Substitutions in a minibinder against a secreted protein from Halobacteria

The target is a secreted protein from Halobacteria, possibly a single domain of it.

Target sequence: MERRDVLGTACSFVVAAVADCLSDQDEIGMSDSVPTEITNWEATRDLAQDAVPASDEPPRITVDGDSTVVVEGYIIYPSGNCDELVISPDRTEYDPEDGSLSVWVGYIRDQEPGEDCSIPESSTPYQVRVSFDDGVPDTVTALEYGSHGEREATKP

Starting binder sequence: PFERVMRRAAAYAQRNGASDATFDRFAERRFGGLPYMSEASERRFVRRMKRRAKAFYARVQQQ

Folding the sequences together gives this model.
Amino acid sequence: MERRDVLGTACSFVVAAVADCLSDQDEIGMSDSVPTEITNWEATRDLAQDAVPASDEPPRITVDGDSTVVVEGYIIYPSGNCDELVISPDRTEYDPEDGSLSVWVGYIRDQEPGEDCSIPESSTPYQVRVSFDDGVPDTVTALEYGSHGEREATKP
Amino acid sequence: PFERVMRRAAAYAQRNGASDATFDRFAERRFGGLPYMSEASERRFVRRMKRRAKAFYARVQQQ
Repeated sequence: MERRDVLGTACSFVVAAVADCLSDQDEIGMSDSVPTEITNWEATRDLAQDAVPASDEPPRITVDGDSTVVVEGYIIYPSGNCDELVISPDRTEYDPEDGSLSVWVGYIRDQEPGEDCSIPESSTPYQVRVSFDDGVPDTVTALEYGSHGEREATKP
Repeated sequence: PFERVMRRAAAYAQRNGASDATFDRFAERRFGGLPYMSEASERRFVRRMKRRAKAFYARVQQQ
């Protein structure tokens, strides 16, 4: 605003009402630091249990460096042999128009009729790292589908 | 990551025929309808998993 006023611009058209339109245009470069695309996706389960949120807490969203979003949590799923974890880039979605990232971690039931679920409730810490071409998204939603409920964390 | 599920998809295709529709049915049942999934997101995920299952089946048939 102040720079715009000082720089003036050829906004000799800046009758007061028109200034609002020009303000919209003039902010493109200074507030458009949302990324265009994901450049890297990594995940690991090789973590200490006490380094991530507890199983009854939502996942944790942090920013590492200038352009990496980190999602960490501890997921519990009903059976180690009947359920399979879904920790996959195919469940990470970024919308550059909204500047919004969604990271989903959960499980699917992978049981044939008649199978016994012999391995009981199982669990693991997890970390998902999503890197971008420039900065980080305006909004990050981390979604966790575990056996003890659905949990969500959001970071503006 | 999904190796066990892909083996089961292949067995399902052997029992029911290795048609596009068979893989679609399997993928919908195992990967569709998950929480926090929009219709668009579900379609993309299920389609990708279907393609992985078909590719896995083709590799197993070569061996």

All structures and effects on binding described here are computed predictions, not measurements.

Round 1 makes M37K in a binder loop, where the methionine rests against target R91. Under this variant, interaction with the target is predicted to be disfavoured. No reliable bound pose emerges. Lysine may sit poorly beside the positive R91, though this is only an inference.

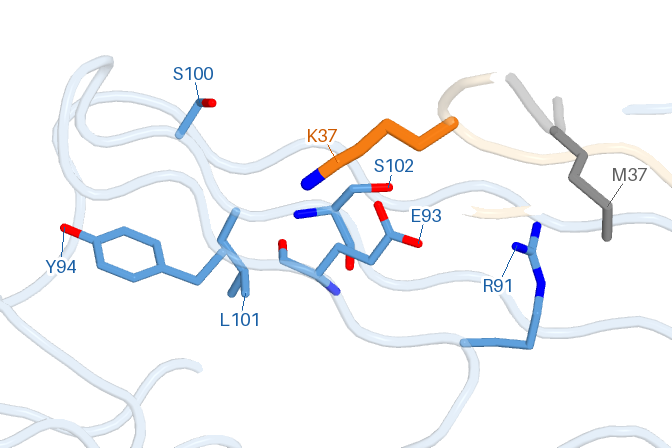
M37K overlaid on the parent pose near target R91, E93 and S100, with the old side chain gray, the new one orange and target residues blue. The close-ups each come from a single predicted structure, whose polar contacts are dashed; the text counts only contacts that most of the models share.

Round 2 tests F31A in helix 2, where the binder's phenylalanine lies against target I108. The predicted affinity falls sharply, and the binder has no dependable placement. Alanine is probably too small to maintain this hydrophobic contact.

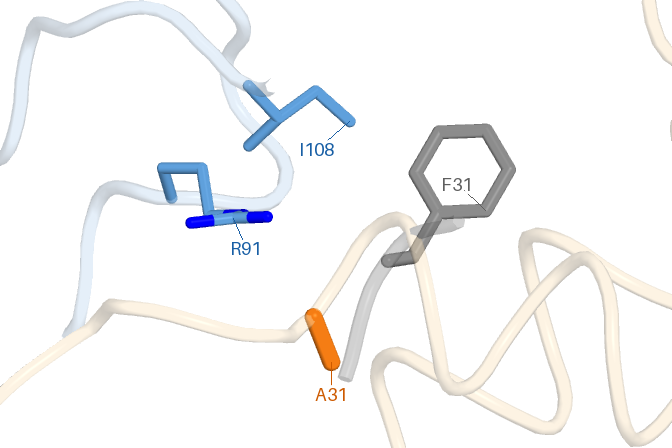
F31A with target R91 and I108.

Round 3 tries M37I, again replacing the methionine that touches target R91. Predicted binding strength is lower than for the parent sequence. The pose is uncertain, but hydrophobicity alone seems insufficient here, and a branched side chain may lack the reach or flexibility of methionine.

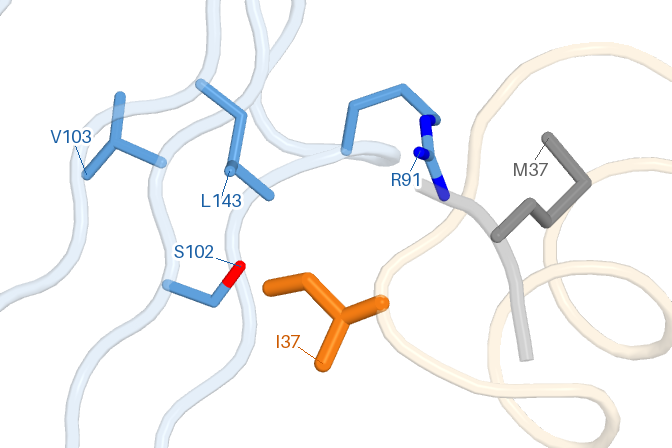
M37I overlaid on the parent pose near target R91, S102 and L143.

Round 4 combines F2L/E3N/R8N/R52E. Binder F2 lies along target E84, V86 and S88, while E3 only grazes E84. Binder R8 forms salt bridges with target D110 and E115, and R52 forms one with target D90. The mutant looks like a large step backward in the prediction, with no settled pose. Removing arginines and placing glutamate near D90 plausibly hurts, but no single substitution can be blamed.

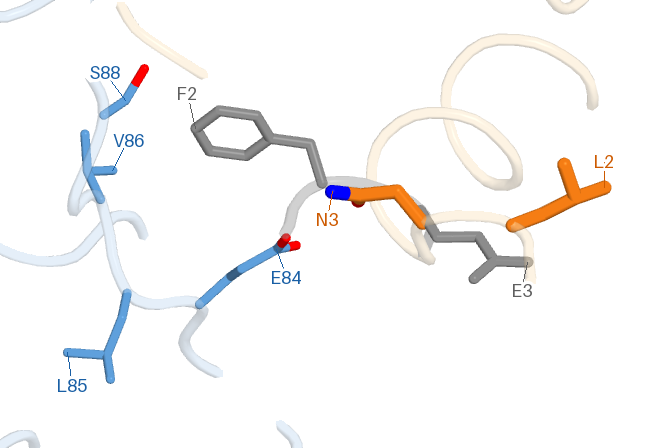
F2L and E3N overlaid on the parent pose near target E84, V86 and S88.

Round 5 makes R4Y in helix 1. The arginine pairs with target D110 and hydrogen-bonds to the backbone of N81 and D110. Under R4Y, the modelled interaction is strongly disfavoured. The complex cannot be placed with confidence, probably because tyrosine supplies neither the charge nor the hydrogen-bonding geometry of arginine.

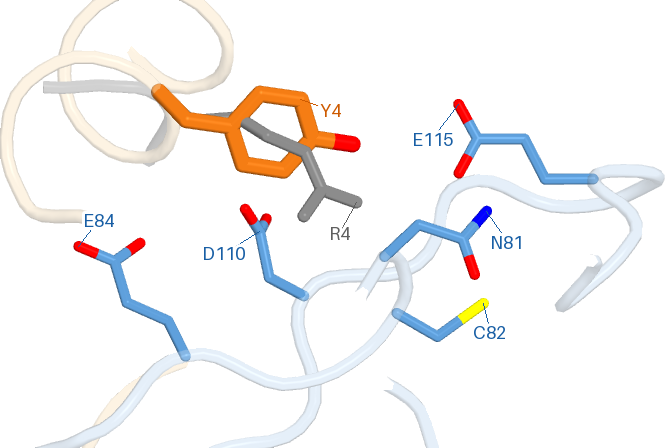
R4Y overlaid on the parent pose near target N81, D110 and E115.

Round 6 introduces R30Y in helix 2, replacing an arginine that forms salt bridges with target D110 and E112. The computed affinity drops steeply, and no trustworthy pose results. As at binder position 4, a neutral ring seems a poor partner for this acidic loop.

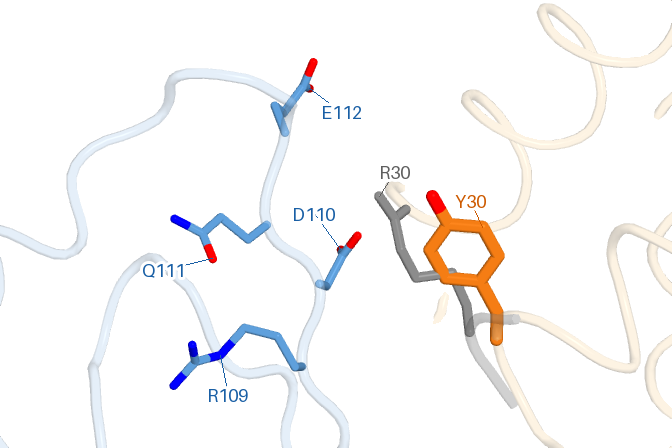
R30Y with target D110, Q111 and E112.

Round 7 makes P1Q at the binder's N-terminus, where proline only brushes target E84. Predicted binding strength is higher than for the parent sequence. Q1 hydrogen-bonds to the backbone of target L85, suggesting that a flexible, polar residue can engage a strand that proline leaves unused. P1Q is carried forward.

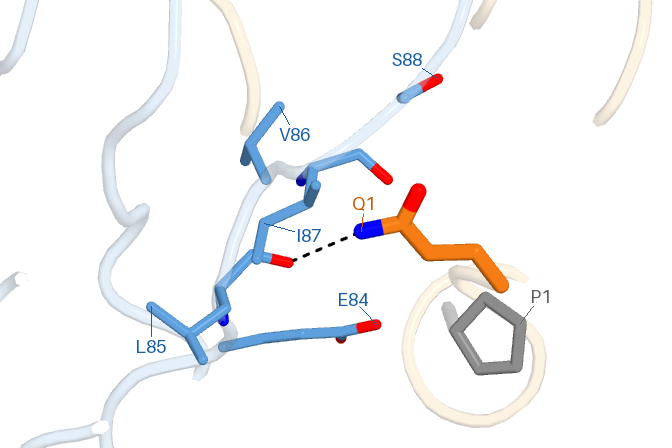
P1Q with target E84, L85 and V86.

Round 8 combines R4M/V5P/Y36E/R48L. Binder R4 and V5 contact target D110, Y36 lies against target W104, L143 and E150, and R48 pairs with target D90. This looks like a major setback for predicted binding, and the pose is unresolved. Lost salt bridges, a proline in helix 1 and a new acid near E150 could each contribute.

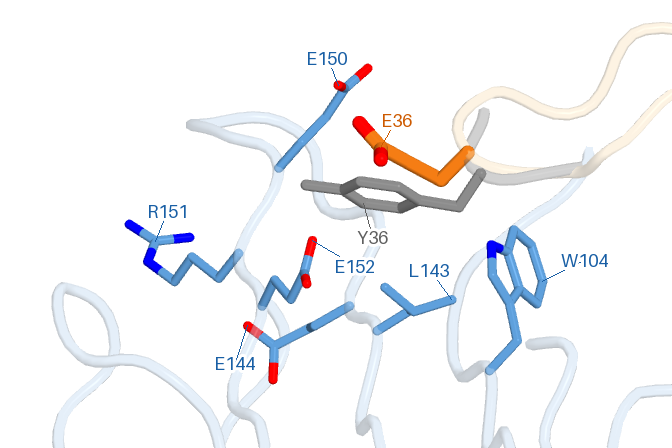
Y36E overlaid on the parent pose near target W104, L143 and E150.

Round 9 tests P35R in the binder loop. The proline touches target Y145 and E150, and its backbone hydrogen-bonds to W104. Under P35R, the predicted interaction is essentially unaffected. R35 keeps the Y145 and W104 contacts and forms a salt bridge with E150, while binder Y36 loses its packing against W104. Gain and loss may cancel, and the parent sequence stays.

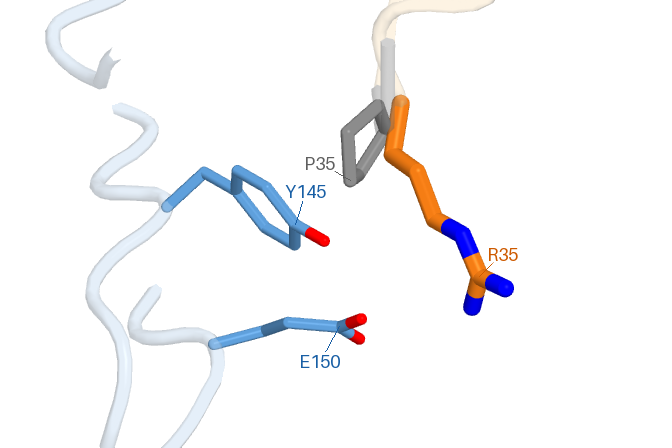
P35R with target Y145 and E150.

Round 10 makes R48K in helix 3, where the arginine forms a salt bridge with target D90 and hydrogen-bonds to its backbone. The predicted affinity rises. K48 simply rests against D90, and binder M37 takes over from Y36 in touching target W104. The charge is preserved, but the contacts do not clearly explain the gain. R48K joins the parent sequence.

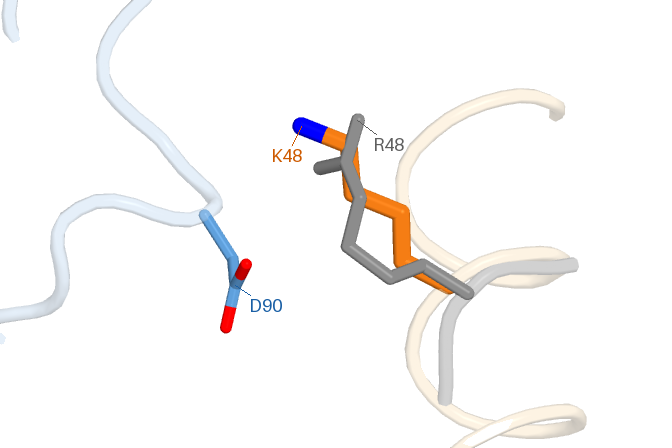
R48K with target D90.

Round 11 combines P35R/M37R/V46L/A53M. Binder P35 contacts target W104, Y145 and E150, and M37 touches target R91 and W104. V46 and A53, in helix 3, make no lasting contact. Binding strength seems higher than for the parent sequence in the prediction, and all four substitutions are kept.

R35 now forms salt bridges with target E150 and E152, lies against L143, and hydrogen-bonds through its backbone to R91. R37 pairs with target D98 and hydrogen-bonds to S100. Binder L46 and M53 stay off the interface, Y36 loses target E150, and Q1 gains contacts with target E84, I87 and S88. The arginines plausibly suit the surrounding acids, but P35R alone made little difference and M37K was unfavourable, so added charge is not the whole story and the credit stays with the set.

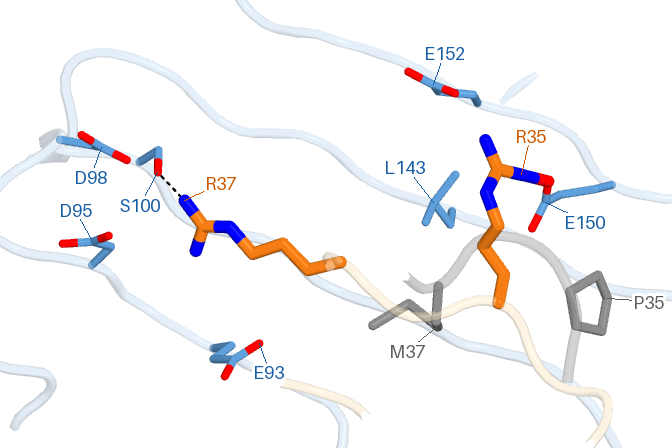
P35R and M37R with target D98, S100, E150 and E152.

Round 12 makes R44Y in helix 3, replacing the arginine paired with target E93. The mutant looks like a substantial loss in modelled binding. Y44 finds no steady partner, and binder Q1 loses its hydrogen bond to target E84. Binder R8 gains a salt bridge with target E112, which apparently cannot make up for the one lost at E93.

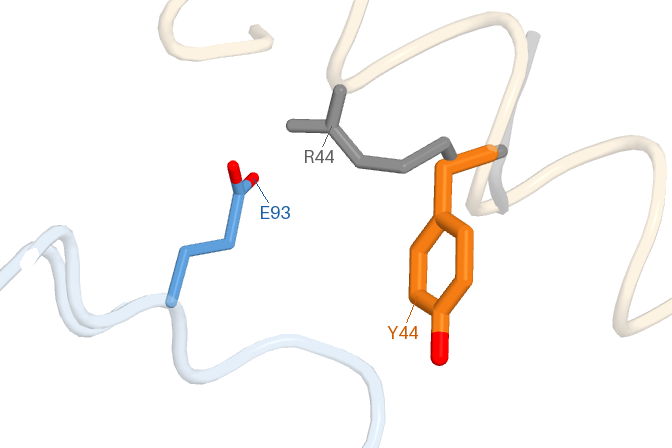
R44Y with target E93.

Round 13 tests Q1R. The glutamine hydrogen-bonds to target E84 and the backbone of L85 and I87, and touches S88. Under Q1R, interaction is predicted to be disfavoured. The arginine loses these contacts and lies close to the target's R45, where like charges probably repel.

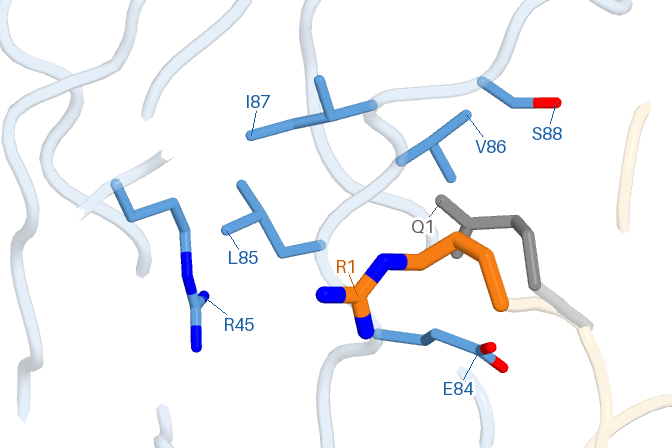
Q1R with target R45, E84, L85 and I87.

Round 14 makes F56Y in helix 3, at a position with no persistent target contact. The computed affinity holds roughly steady. Y56 also stays clear of the target, which likely explains the indifference, although binder R37 adds a hydrogen bond to the backbone of target S100. The substitution is not kept.

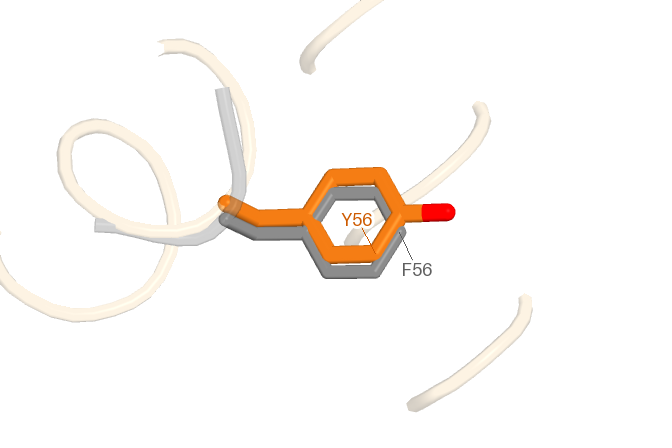
F56Y, with no target residue close enough to draw.

Round 15 tries Q1E, replacing the glutamine bonded to target E84, L85 and I87. Predicted binding strength is lower than for the parent sequence. E1 touches and hydrogen-bonds to target S88, but loses the other bonds and sits near the negative D90. With charged neighbours of both signs, this site seems best served by a neutral amide.

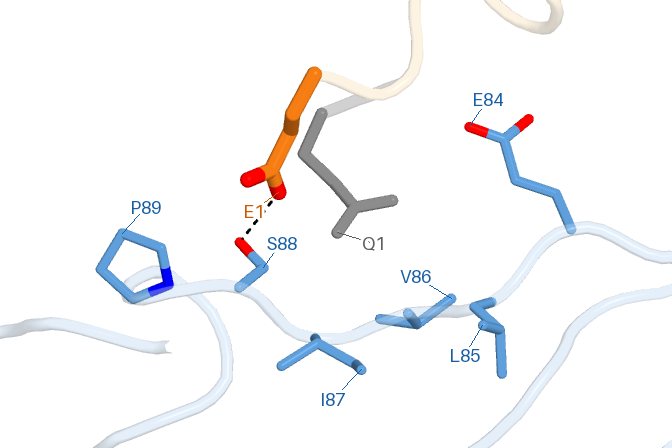
Q1E with target E84, L85, I87 and S88.

Round 16 makes R35E, at the binder arginine paired with target E150 and E152. The mutant looks like a large step backward for predicted binding, and no convincing pose is found. Since both proline and arginine are accommodated here, repulsion from the target's glutamates is the likely cause.

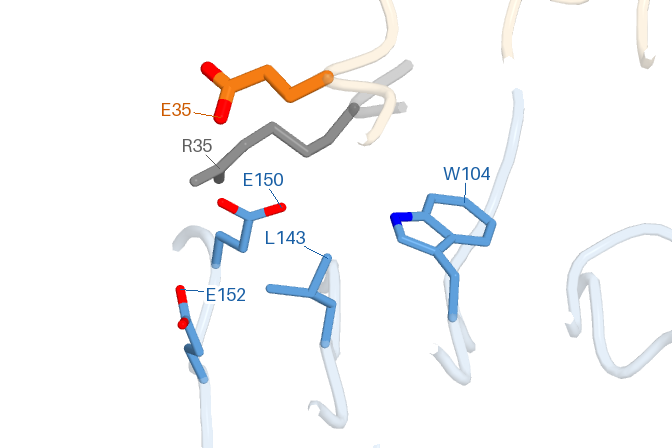
R35E overlaid on the parent pose near target L143, E150 and E152.

Round 17 combines Q1E/L34F/F45L/K48L. Binder Q1 bonds to target E84, L85 and I87, and L34 nestles against target W104 and I108. Binder F45 lies on target D90 and R91, and K48 now pairs with D90. Under this variant, the predicted interaction is heavily disfavoured, leaving the pose uncertain. Q1E alone costs less, so altered packing or the lost lysine charge probably adds to the damage.

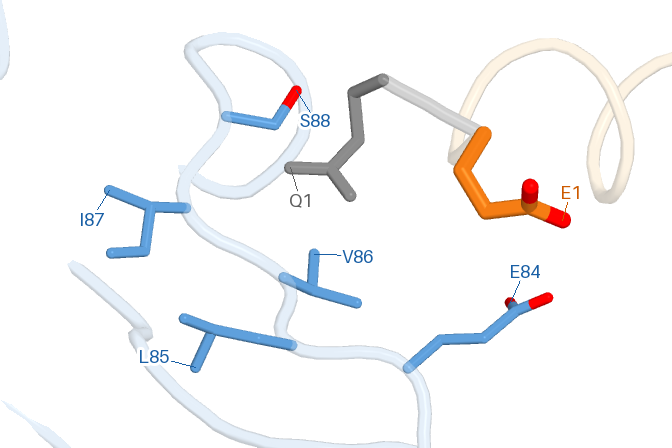
Q1E with target E84, L85, I87 and S88.

Round 18 combines F2S/E3H/R8H/R37H. Binder F2 lies on target V86 and S88, and E3 skims E84. Binder R8 pairs with target D110 and E115, and R37 with target D98. The expected affinity falls sharply, with no reliable bound arrangement. Serine lacks the ring, and histidine is shorter than arginine and mostly uncharged, but the individual effects cannot be separated.

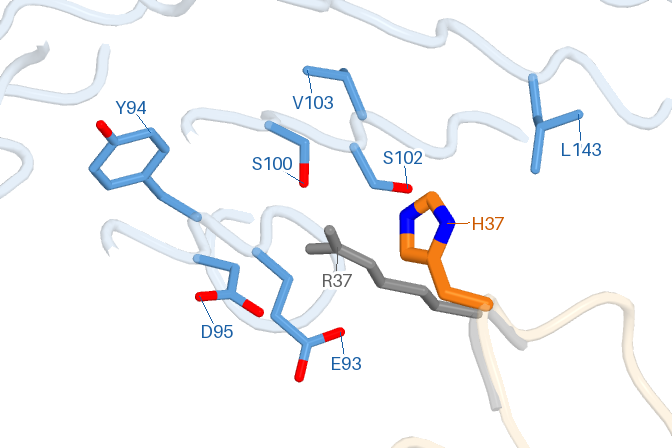
R37H overlaid on the parent pose near target E93, D95 and S100.

The best design is the one from round 11, carrying P1Q/P35R/M37R/V46L/R48K/A53M. It is predicted to bind far better than the starting binder, and its interface is modelled with confidence.

Final binder sequence: QFERVMRRAAAYAQRNGASDATFDRFAERRFGGLRYRSEASERRFLRKMKRRMKAFYARVQQQ

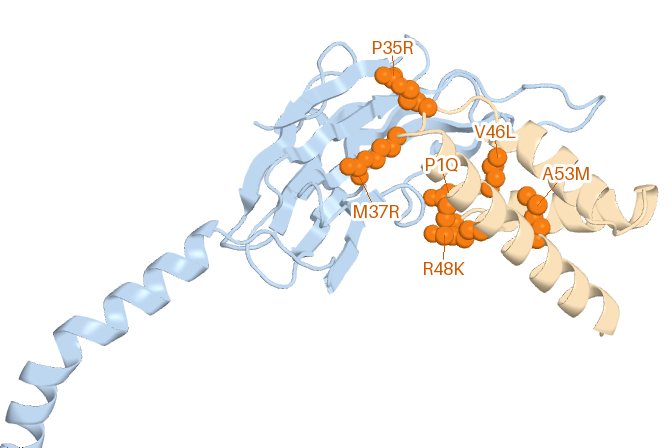
The final complex, with the target pale blue, the binder pale orange and the side chains that differ from the start as orange spheres.

The predictions favour a binder that meets this target's acidic patches with long, positive side chains. Binder R4, R8, R15 and R30 face target D110, E112 and E115, R44 pairs with target E93, and K48 and R52 pair with target D90. In the binder loop, R35 reaches target E150 and E152, and R37 reaches D98. Single substitutions support the arginines at 4, 30 and 44 most directly, and favour lysine over arginine at 48. The benefit of R35 and R37 appears only in a combination with L46 and M53.

The favoured design also keeps hydrophobic packing, notably binder F31 against target I108. Binder L34 on target W104 and I108, F2 on V86 and S88, and F45 on D90 and R91 add to it, though none is tested alone. At position 1, neutral glutamine suits the target strand around L85.

The predictions argue against tyrosine in place of the salt-bridging arginines, alanine at 31, an acid at 35, lysine or isoleucine at 37, and a charged side chain of either sign at position 1.